A lone tryptophan sits on a strand at this site on the AbiTii domain-containing protein from Acinetobacter, among polar strand residues, a helix and the chain's tail.

Target sequence: MSLLQEIQNDVTNSNVSVSNLLRKCKILAYKLGNEDFKTWVEYELNGYPKDKKFLPNYRILKNVYSKGHFSGSFGSGLQNADVPTFNLPKELQENLTTANFFSPIATLENLTTTTASTLSQEWGATVLALHGNNMYEGYVCMQAWKVIPTSFVIGIVDTIKTKILNFVLEIEMIDKNAGDVAINSNPIPQDKINQIFNINITGNVQNLASGNNQSTIDQKVFSDDISQTL

Starting nanobody (VHH): QVQLQESGGGLVQAGGSLRLSCAASGRTSGIYQMGWFRQAPGTEREFVAAIYRSDGSTYYADSVKGRFTISIDKAKNTVYLQMNSLKPEDTAVYYCAARAYLSEDFSTRYWGQGTQVTVSS

The predicted pose of the binder on its target:
Amino acid sequence: MSLLQEIQNDVTNSNVSVSNLLRKCKILAYKLGNEDFKTWVEYELNGYPKDKKFLPNYRILKNVYSKGHFSGSFGSGLQNADVPTFNLPKELQENLTTANFFSPIATLENLTTTTASTLSQEWGATVLALHGNNMYEGYVCMQAWKVIPTSFVIGIVDTIKTKILNFVLEIEMIDKNAGDVAINSNPIPQDKINQIFNINITGNVQNLASGNNQSTIDQKVFSDDISQTL
Amino acid sequence: QVQLQESGGGLVQAGGSLRLSCAASGRTSGIYQMGWFRQAPGTEREFVAAIYRSDGSTYYADSVKGRFTISIDKAKNTVYLQMNSLKPEDTAVYYCAARAYLSEDFSTRYWGQGTQVTVSS
């Protein structure tokens, strides 16, 4: 069975982890000799750099709300209360209403096995130290967390599977044996692979990735456009 | 992955006392917070008390401050709720809850099965 067929079978097999699927994609990326595909597979397997500009849009959740614990004088408190963000600086408001998923795909896939409908992502201690006073008059925010639907994480996993399937099907239509060659044989012209990668993996139609897209796939403009359509 | 088992519920006269226990088992190493919620018929589940494992910081709903005390035995992964000066409005099913890290960046909340507390007038 060809590598391309193995990947297709694994995408549709619920017993195959996305990590194992991506390891086969790593082999394919080396056989194709494509640097963008290698980099994407590496980031998905090992996690993304902790900088939003490296994240694909399917790993970014917008319009997130937060809950928190607040402490007041003489042991008073608010527990599991909404955390208001509207009085914070506008750049900080955007960061606090967005959840970014940097973790390796194996970590995210493991999160999908929970029976809980939501997950929590804690706010950073520095943000609370600087901005946690008087969100409610006379209270200090001691802890805050973003409330994340588990369905969003399931969506990340499903999106990666679909992107891999679409990519592999397009490669197979050009060369059925592209996965069964020596490493770095370059069985398909790189500009063609870049086009297929940009369309099927990044979904970044604003930037023509063919031949020049070393760092442009994760442009901030792409993120802003997605926000408008939601 | 984390199982929570409550005990200590029952029937008590108004003004009496009751102590609830909740033992955590399974993958308990990630637990950073434990606490209690309650739900009376026809109402939403409401927060009662919480305690942080690391520093022992405690938090209480206004309706129970001064009457209830939460504590934790870290070695047993067991949280306790001492309920004093009980009132009929404290009648509810009491649920243990725990927050545990699943990864560096994400956590989840686990729930117990609940234990009934009934306060007769």

All structures and binding outcomes here are computed, and none has been checked by experiment. Numbering runs sequentially along each chain, without an antibody scheme.

## Q33N

What happens when Q33N shortens an amide side chain in the binder's CDR1? It is predicted to impair binding severely. Gln33 only grazes target His69 and Gln143, yet the variant cannot be placed reliably. Such faint contacts do not explain the loss, and the starting design stays.

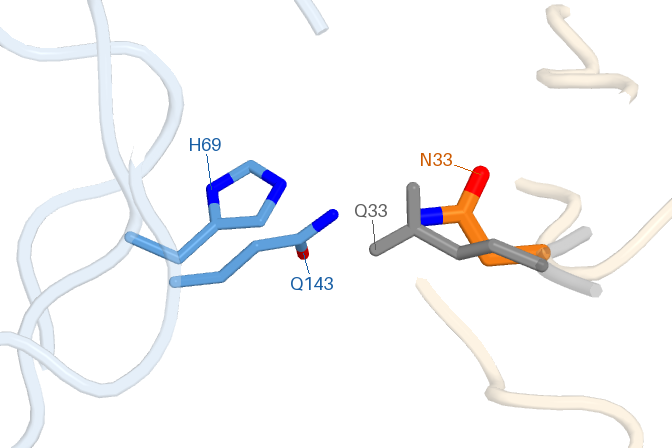
Q33N, with the old side chain gray, the new one orange, and target His69 and Gln143 blue. Dashes in these pictures mark polar contacts in a single prediction; the text counts only contacts that most of the models share.

## R99K

Does R99K, exchanging positive residues in CDR3, matter? It is predicted to improve binding and gives the new working design. Arg99 hydrogen-bonds to target Ser120 and rests against Trp145. Lys99 instead forms a salt bridge with target Glu122, against which binder Tyr32 now also packs. Lysine's compact charged tip may reach this carboxylate more easily.

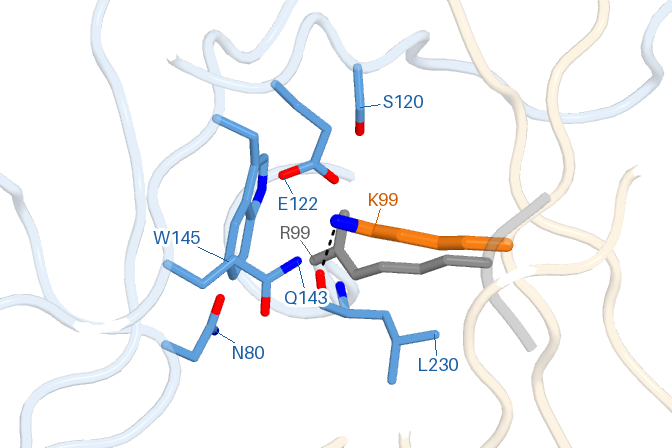
R99K beside target Ser120, Glu122 and Trp145.

## Q33G

What if Q33G removes the CDR1 side chain altogether? Predicted binding is essentially unchanged, and Gln33 stays. Light contact with target His69 and Gln143 gives way to a brush with Leu230. Since glycine is tolerated here, lost reach alone seems unlikely to explain the asparagine result.

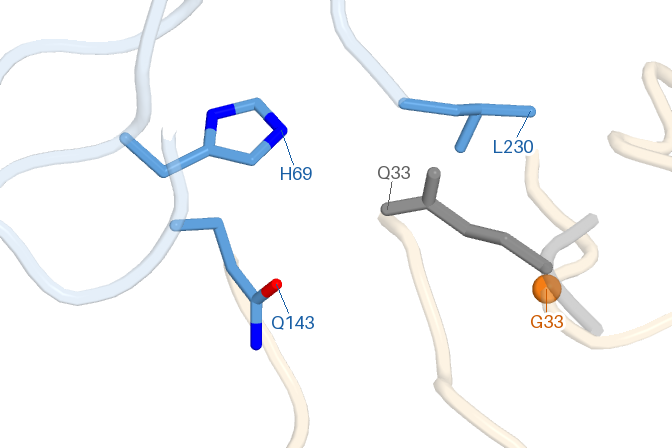
Q33G near target His69, Gln143 and Leu230.

## S107H

How does CDR3 respond to the ring added by S107H? The substitution is predicted to impair binding greatly and is dropped. Ser107 pairs backbone to backbone with target Ser120, whereas the variant has no dependable bound arrangement. Such close pairing with a strand probably leaves little room for histidine.

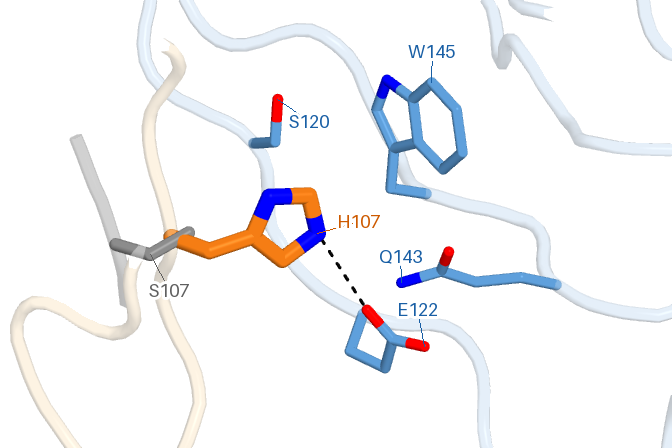
S107H with target Ser120, Glu122 and Trp145.

## F106L

What follows when F106L makes an aromatic CDR3 residue aliphatic? Binding is predicted to be sharply impaired, so Phe106 remains. Its ring nestles among target Phe101, Leu111, Gln121 and Ile148, while the leucine variant cannot be positioned with confidence. In this background, the nanobody may depend on a ring filling that largely hydrophobic pocket.

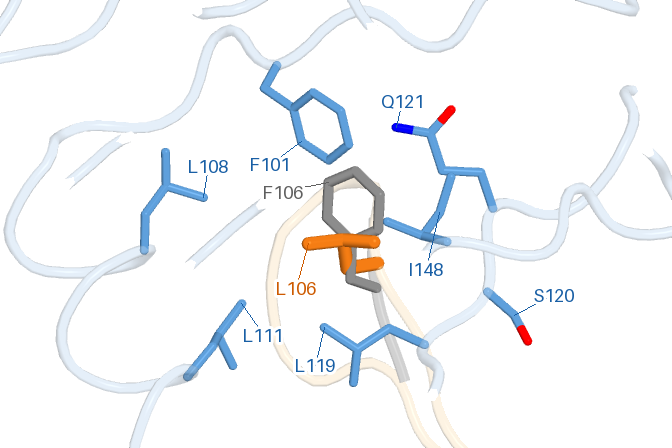
F106L among target Phe101, Leu111, Gln121 and Ile148.

## R109F

What does R109F, trading a CDR3 charge for a nonpolar ring, do? It is predicted to impair binding and is set aside. Arg109 lies against target Leu230, but Phe109 merely skims Thr114, Ala116 and Ser120. Binder Tyr59 also loses target Met142. The ring appears to surrender the tail contact without finding a firm replacement.

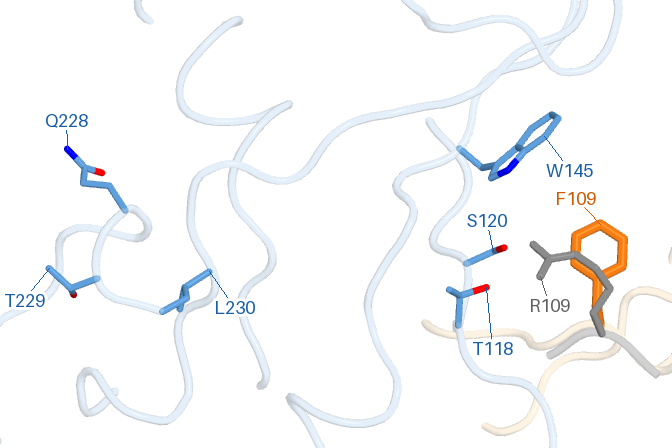
R109F near target Thr118, Ser120 and Leu230.

## T108H

How does T108H, enlarging a polar CDR3 residue, fare? It is predicted to impair binding heavily, and threonine stays. Thr108 both touches and hydrogen-bonds to target Thr114; with histidine, no credible complex emerges. A short hydroxyl-bearing side chain probably suits the spacing better.

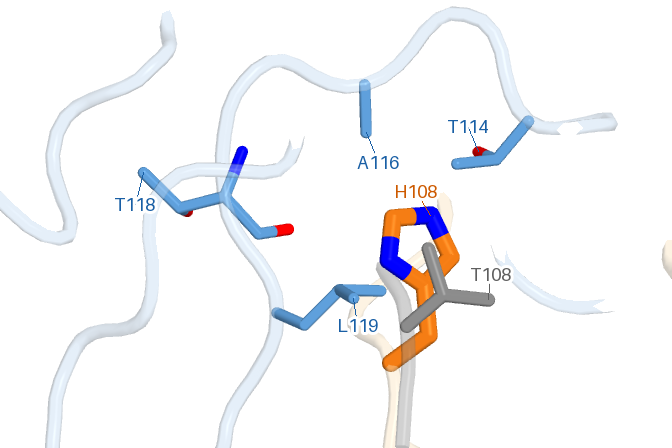
T108H beside target Thr114, Ala116 and Thr118.

## D105T and T108N

What comes of pairing D105T with T108N in CDR3? Together they are predicted to impair binding severely, and neither is kept. Asp105 lightly contacts target Ser120 and Gln121, and Thr108 bonds to target Thr114. The variant's placement is uncertain. Disturbing that bond could contribute, but so could removing the charge.

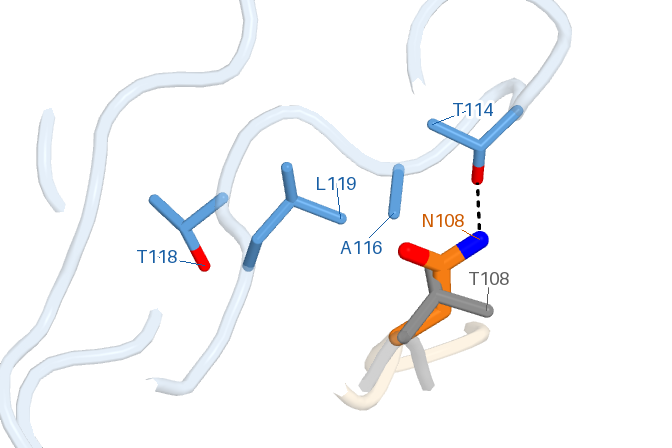
T108N near target Thr114, Ala116 and Leu119.

## F106L and R109N

What if F106L comes with a second CDR3 substitution, R109N? Predicted binding holds about level, and the working design is unchanged. Leu106 keeps target Phe101, Leu111 and Gln121 but loses Ile148. Asn109 retains arginine's contact with target Leu230 and adds Thr229.

Elsewhere, binder Ala97 meets target Leu230 and binder Glu104 gains a salt bridge to target Lys50, while binder Thr108 loses its hydrogen bond. The gains may offset the less completely filled pocket, suggesting that leucine's cost depends on context.

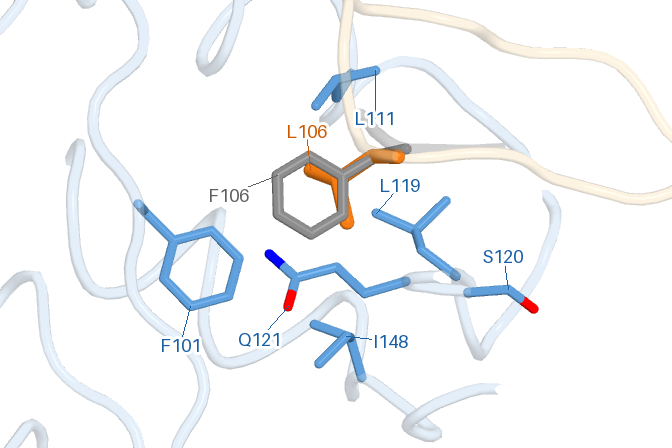
F106L with target Phe101, Leu111, Gln121 and Ile148.

## A97L and R109Y

Where do A97L and R109Y, at opposite ends of CDR3, lead? The pair is predicted to improve binding greatly, and both join the working design. Neither Ala97 nor Leu97 contacts the target consistently here. Where Arg109 leans on target Leu230, Tyr109 lies against Ala116 and Thr118 and hydrogen-bonds to the backbone and side chain of Ser117.

Given the phenylalanine result, tyrosine's hydroxyl plausibly secures the ring to this loop, although the substitutions' separate contributions are unknown.

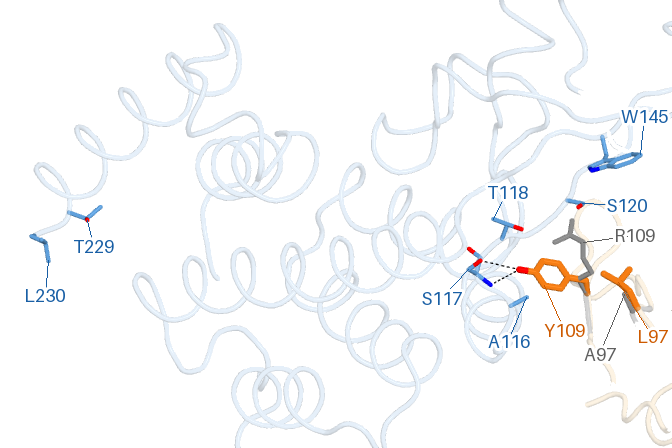
A97L and R109Y with target Ala116, Ser117, Thr118 and Leu230.

## K99R and Y101R

What is the effect of placing arginines in CDR3 through K99R and Y101R? They are predicted to impair binding drastically and are discarded. In the current working design, Lys99 only brushes target Ser120, Glu122 and Trp145, and binder Tyr101 grazes Glu122. The variant has no reliable placement. The result agrees with the earlier preference for lysine, but neither substitution can be singled out.

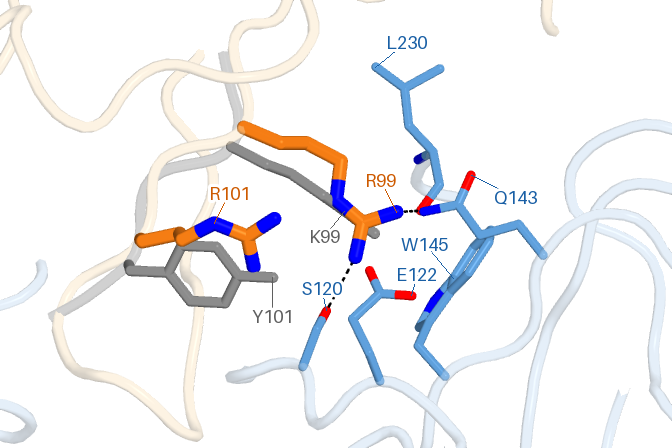
K99R and Y101R near target Ser120, Glu122 and Trp145.

## K99D

How does reversing a CDR3 charge with K99D turn out? Binding is predicted to be strongly impaired, so lysine stays. Lys99 sits loosely by target Ser120, Glu122 and Trp145, whereas aspartate yields no convincing complex. Repulsion from Glu122 is a likely cause.

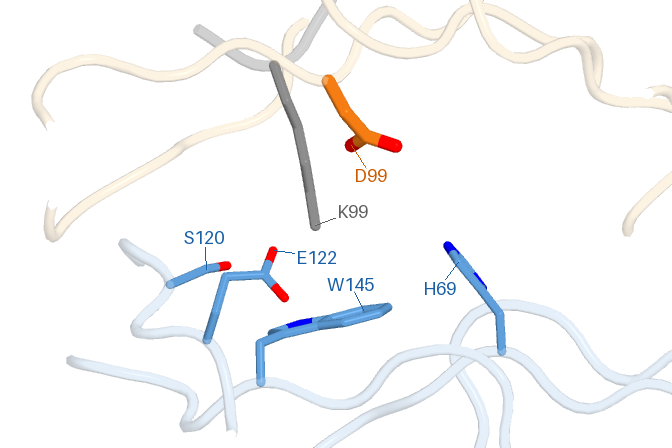
K99D beside target Ser120, Glu122 and Trp145.

## F106I

What does the branched side chain of F106I do in CDR3? It is predicted to impair binding by a wide margin and is rejected. Ile106 keeps target Leu111 and Gln121 and adds Leu119, but loses Phe101 and Ile148.

The nanobody also moves. Its Gln33 gains target Gln143 and Leu230, and its Phe37 gains Thr229, but its Phe47 loses His69, and its Tyr59 loses Gln79 and the hydrogen bond to Gln143. A poorer pocket fit may unsettle the wider interface.

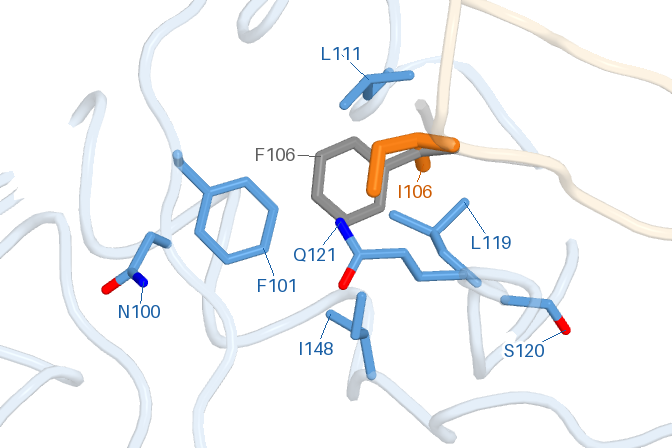
F106I among target Phe101, Leu111, Leu119, Gln121 and Ile148.

## Y59L

What happens when Y59L removes an aromatic ring from CDR2? This variant is predicted to improve binding and becomes the working design. Tyr59 contacts target His69, Gln79, Met142 and Gln143, hydrogen-bonding to the last, while Leu59 keeps only His69.

Binder Phe47 loses His69, but binder Gln33 and Tyr52 both gain hydrogen bonds to target Gln143. The smaller, nonpolar leucine may free that amide for better-placed partners.

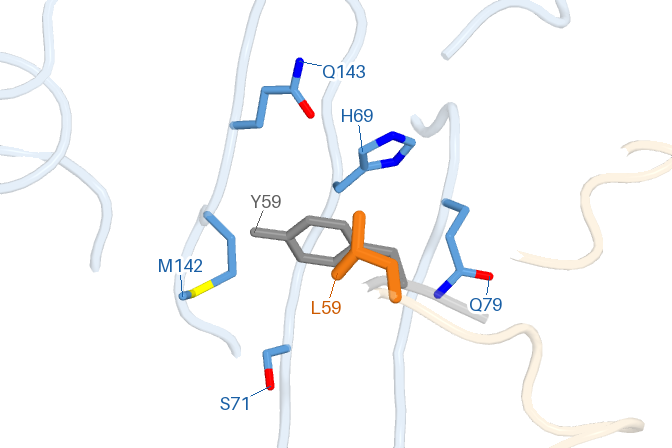
Y59L with target His69, Gln79, Met142 and Gln143.

## Y52L and Y109Q

How do Y52L in CDR2 and Y109Q in CDR3 act together? They are predicted to impair binding severely, and both tyrosines stay. Tyr52 touches and hydrogen-bonds to target Gln143, whereas Leu52 finds no lasting partner. Gln109 only grazes target Ala116, giving up tyrosine's bonds to Ser117 and its packing against Ala116, Thr118 and Thr229.

The nanobody shifts, and its Lys99 loses a salt bridge to target Glu122. Either substitution, or both, could be responsible.

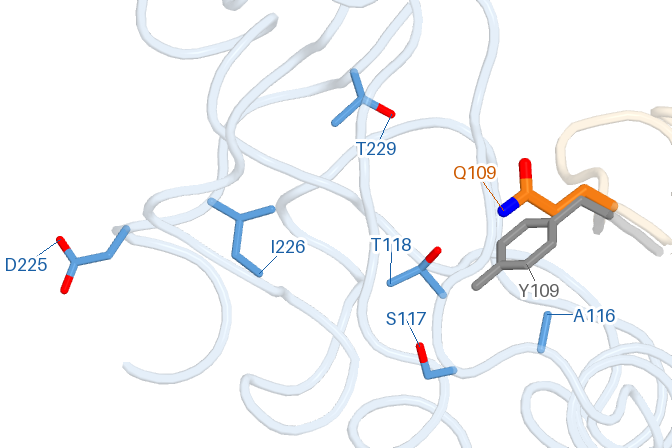
Y109Q near target Ala116, Ser117, Thr118 and Thr229.

## The resulting design

The best design carries Y59L, A97L, R99K and R109Y, which together are predicted to improve binding greatly over the start, with a confidently modelled interface.

Final sequence: QVQLQESGGGLVQAGGSLRLSCAASGRTSGIYQMGWFRQAPGTEREFVAAIYRSDGSTLYADSVKGRFTISIDKAKNTVYLQMNSLKPEDTAVYYCLAKAYLSEDFSTYYWGQGTQVTVSS

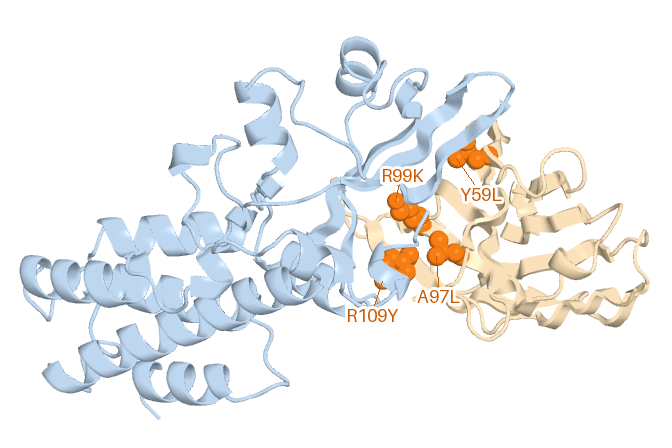
The final complex, with the target pale blue, the binder pale orange and the side chains that differ from the start as orange spheres.

## What the predictions favor

The predictions favor an interface centered on CDR3: aromatic Phe106 in the pocket lined by target Phe101, Leu111 and Ile148, Lys99 opposite target Glu122, and Tyr109 offering a ring and hydroxyl to the loop at target Ser117. Small, polar Ser107 and Thr108 suit the close approach to target Ser120 and Thr114. Nonpolar Leu97 and framework Phe37 and Phe47 gather around the target's terminal Leu230.

In the other loops, binder Tyr32 bonds to target Glu122, and leucine is preferred over tyrosine at binder position 59, with Gln33 and Tyr52 supplying hydrogen bonds to target Gln143.

In the binder, the predictions argue against aspartate or arginine at 99, histidine at 107 or 108, asparagine at 33, phenylalanine at 109, and leucine or isoleucine as a lone substitution at 106.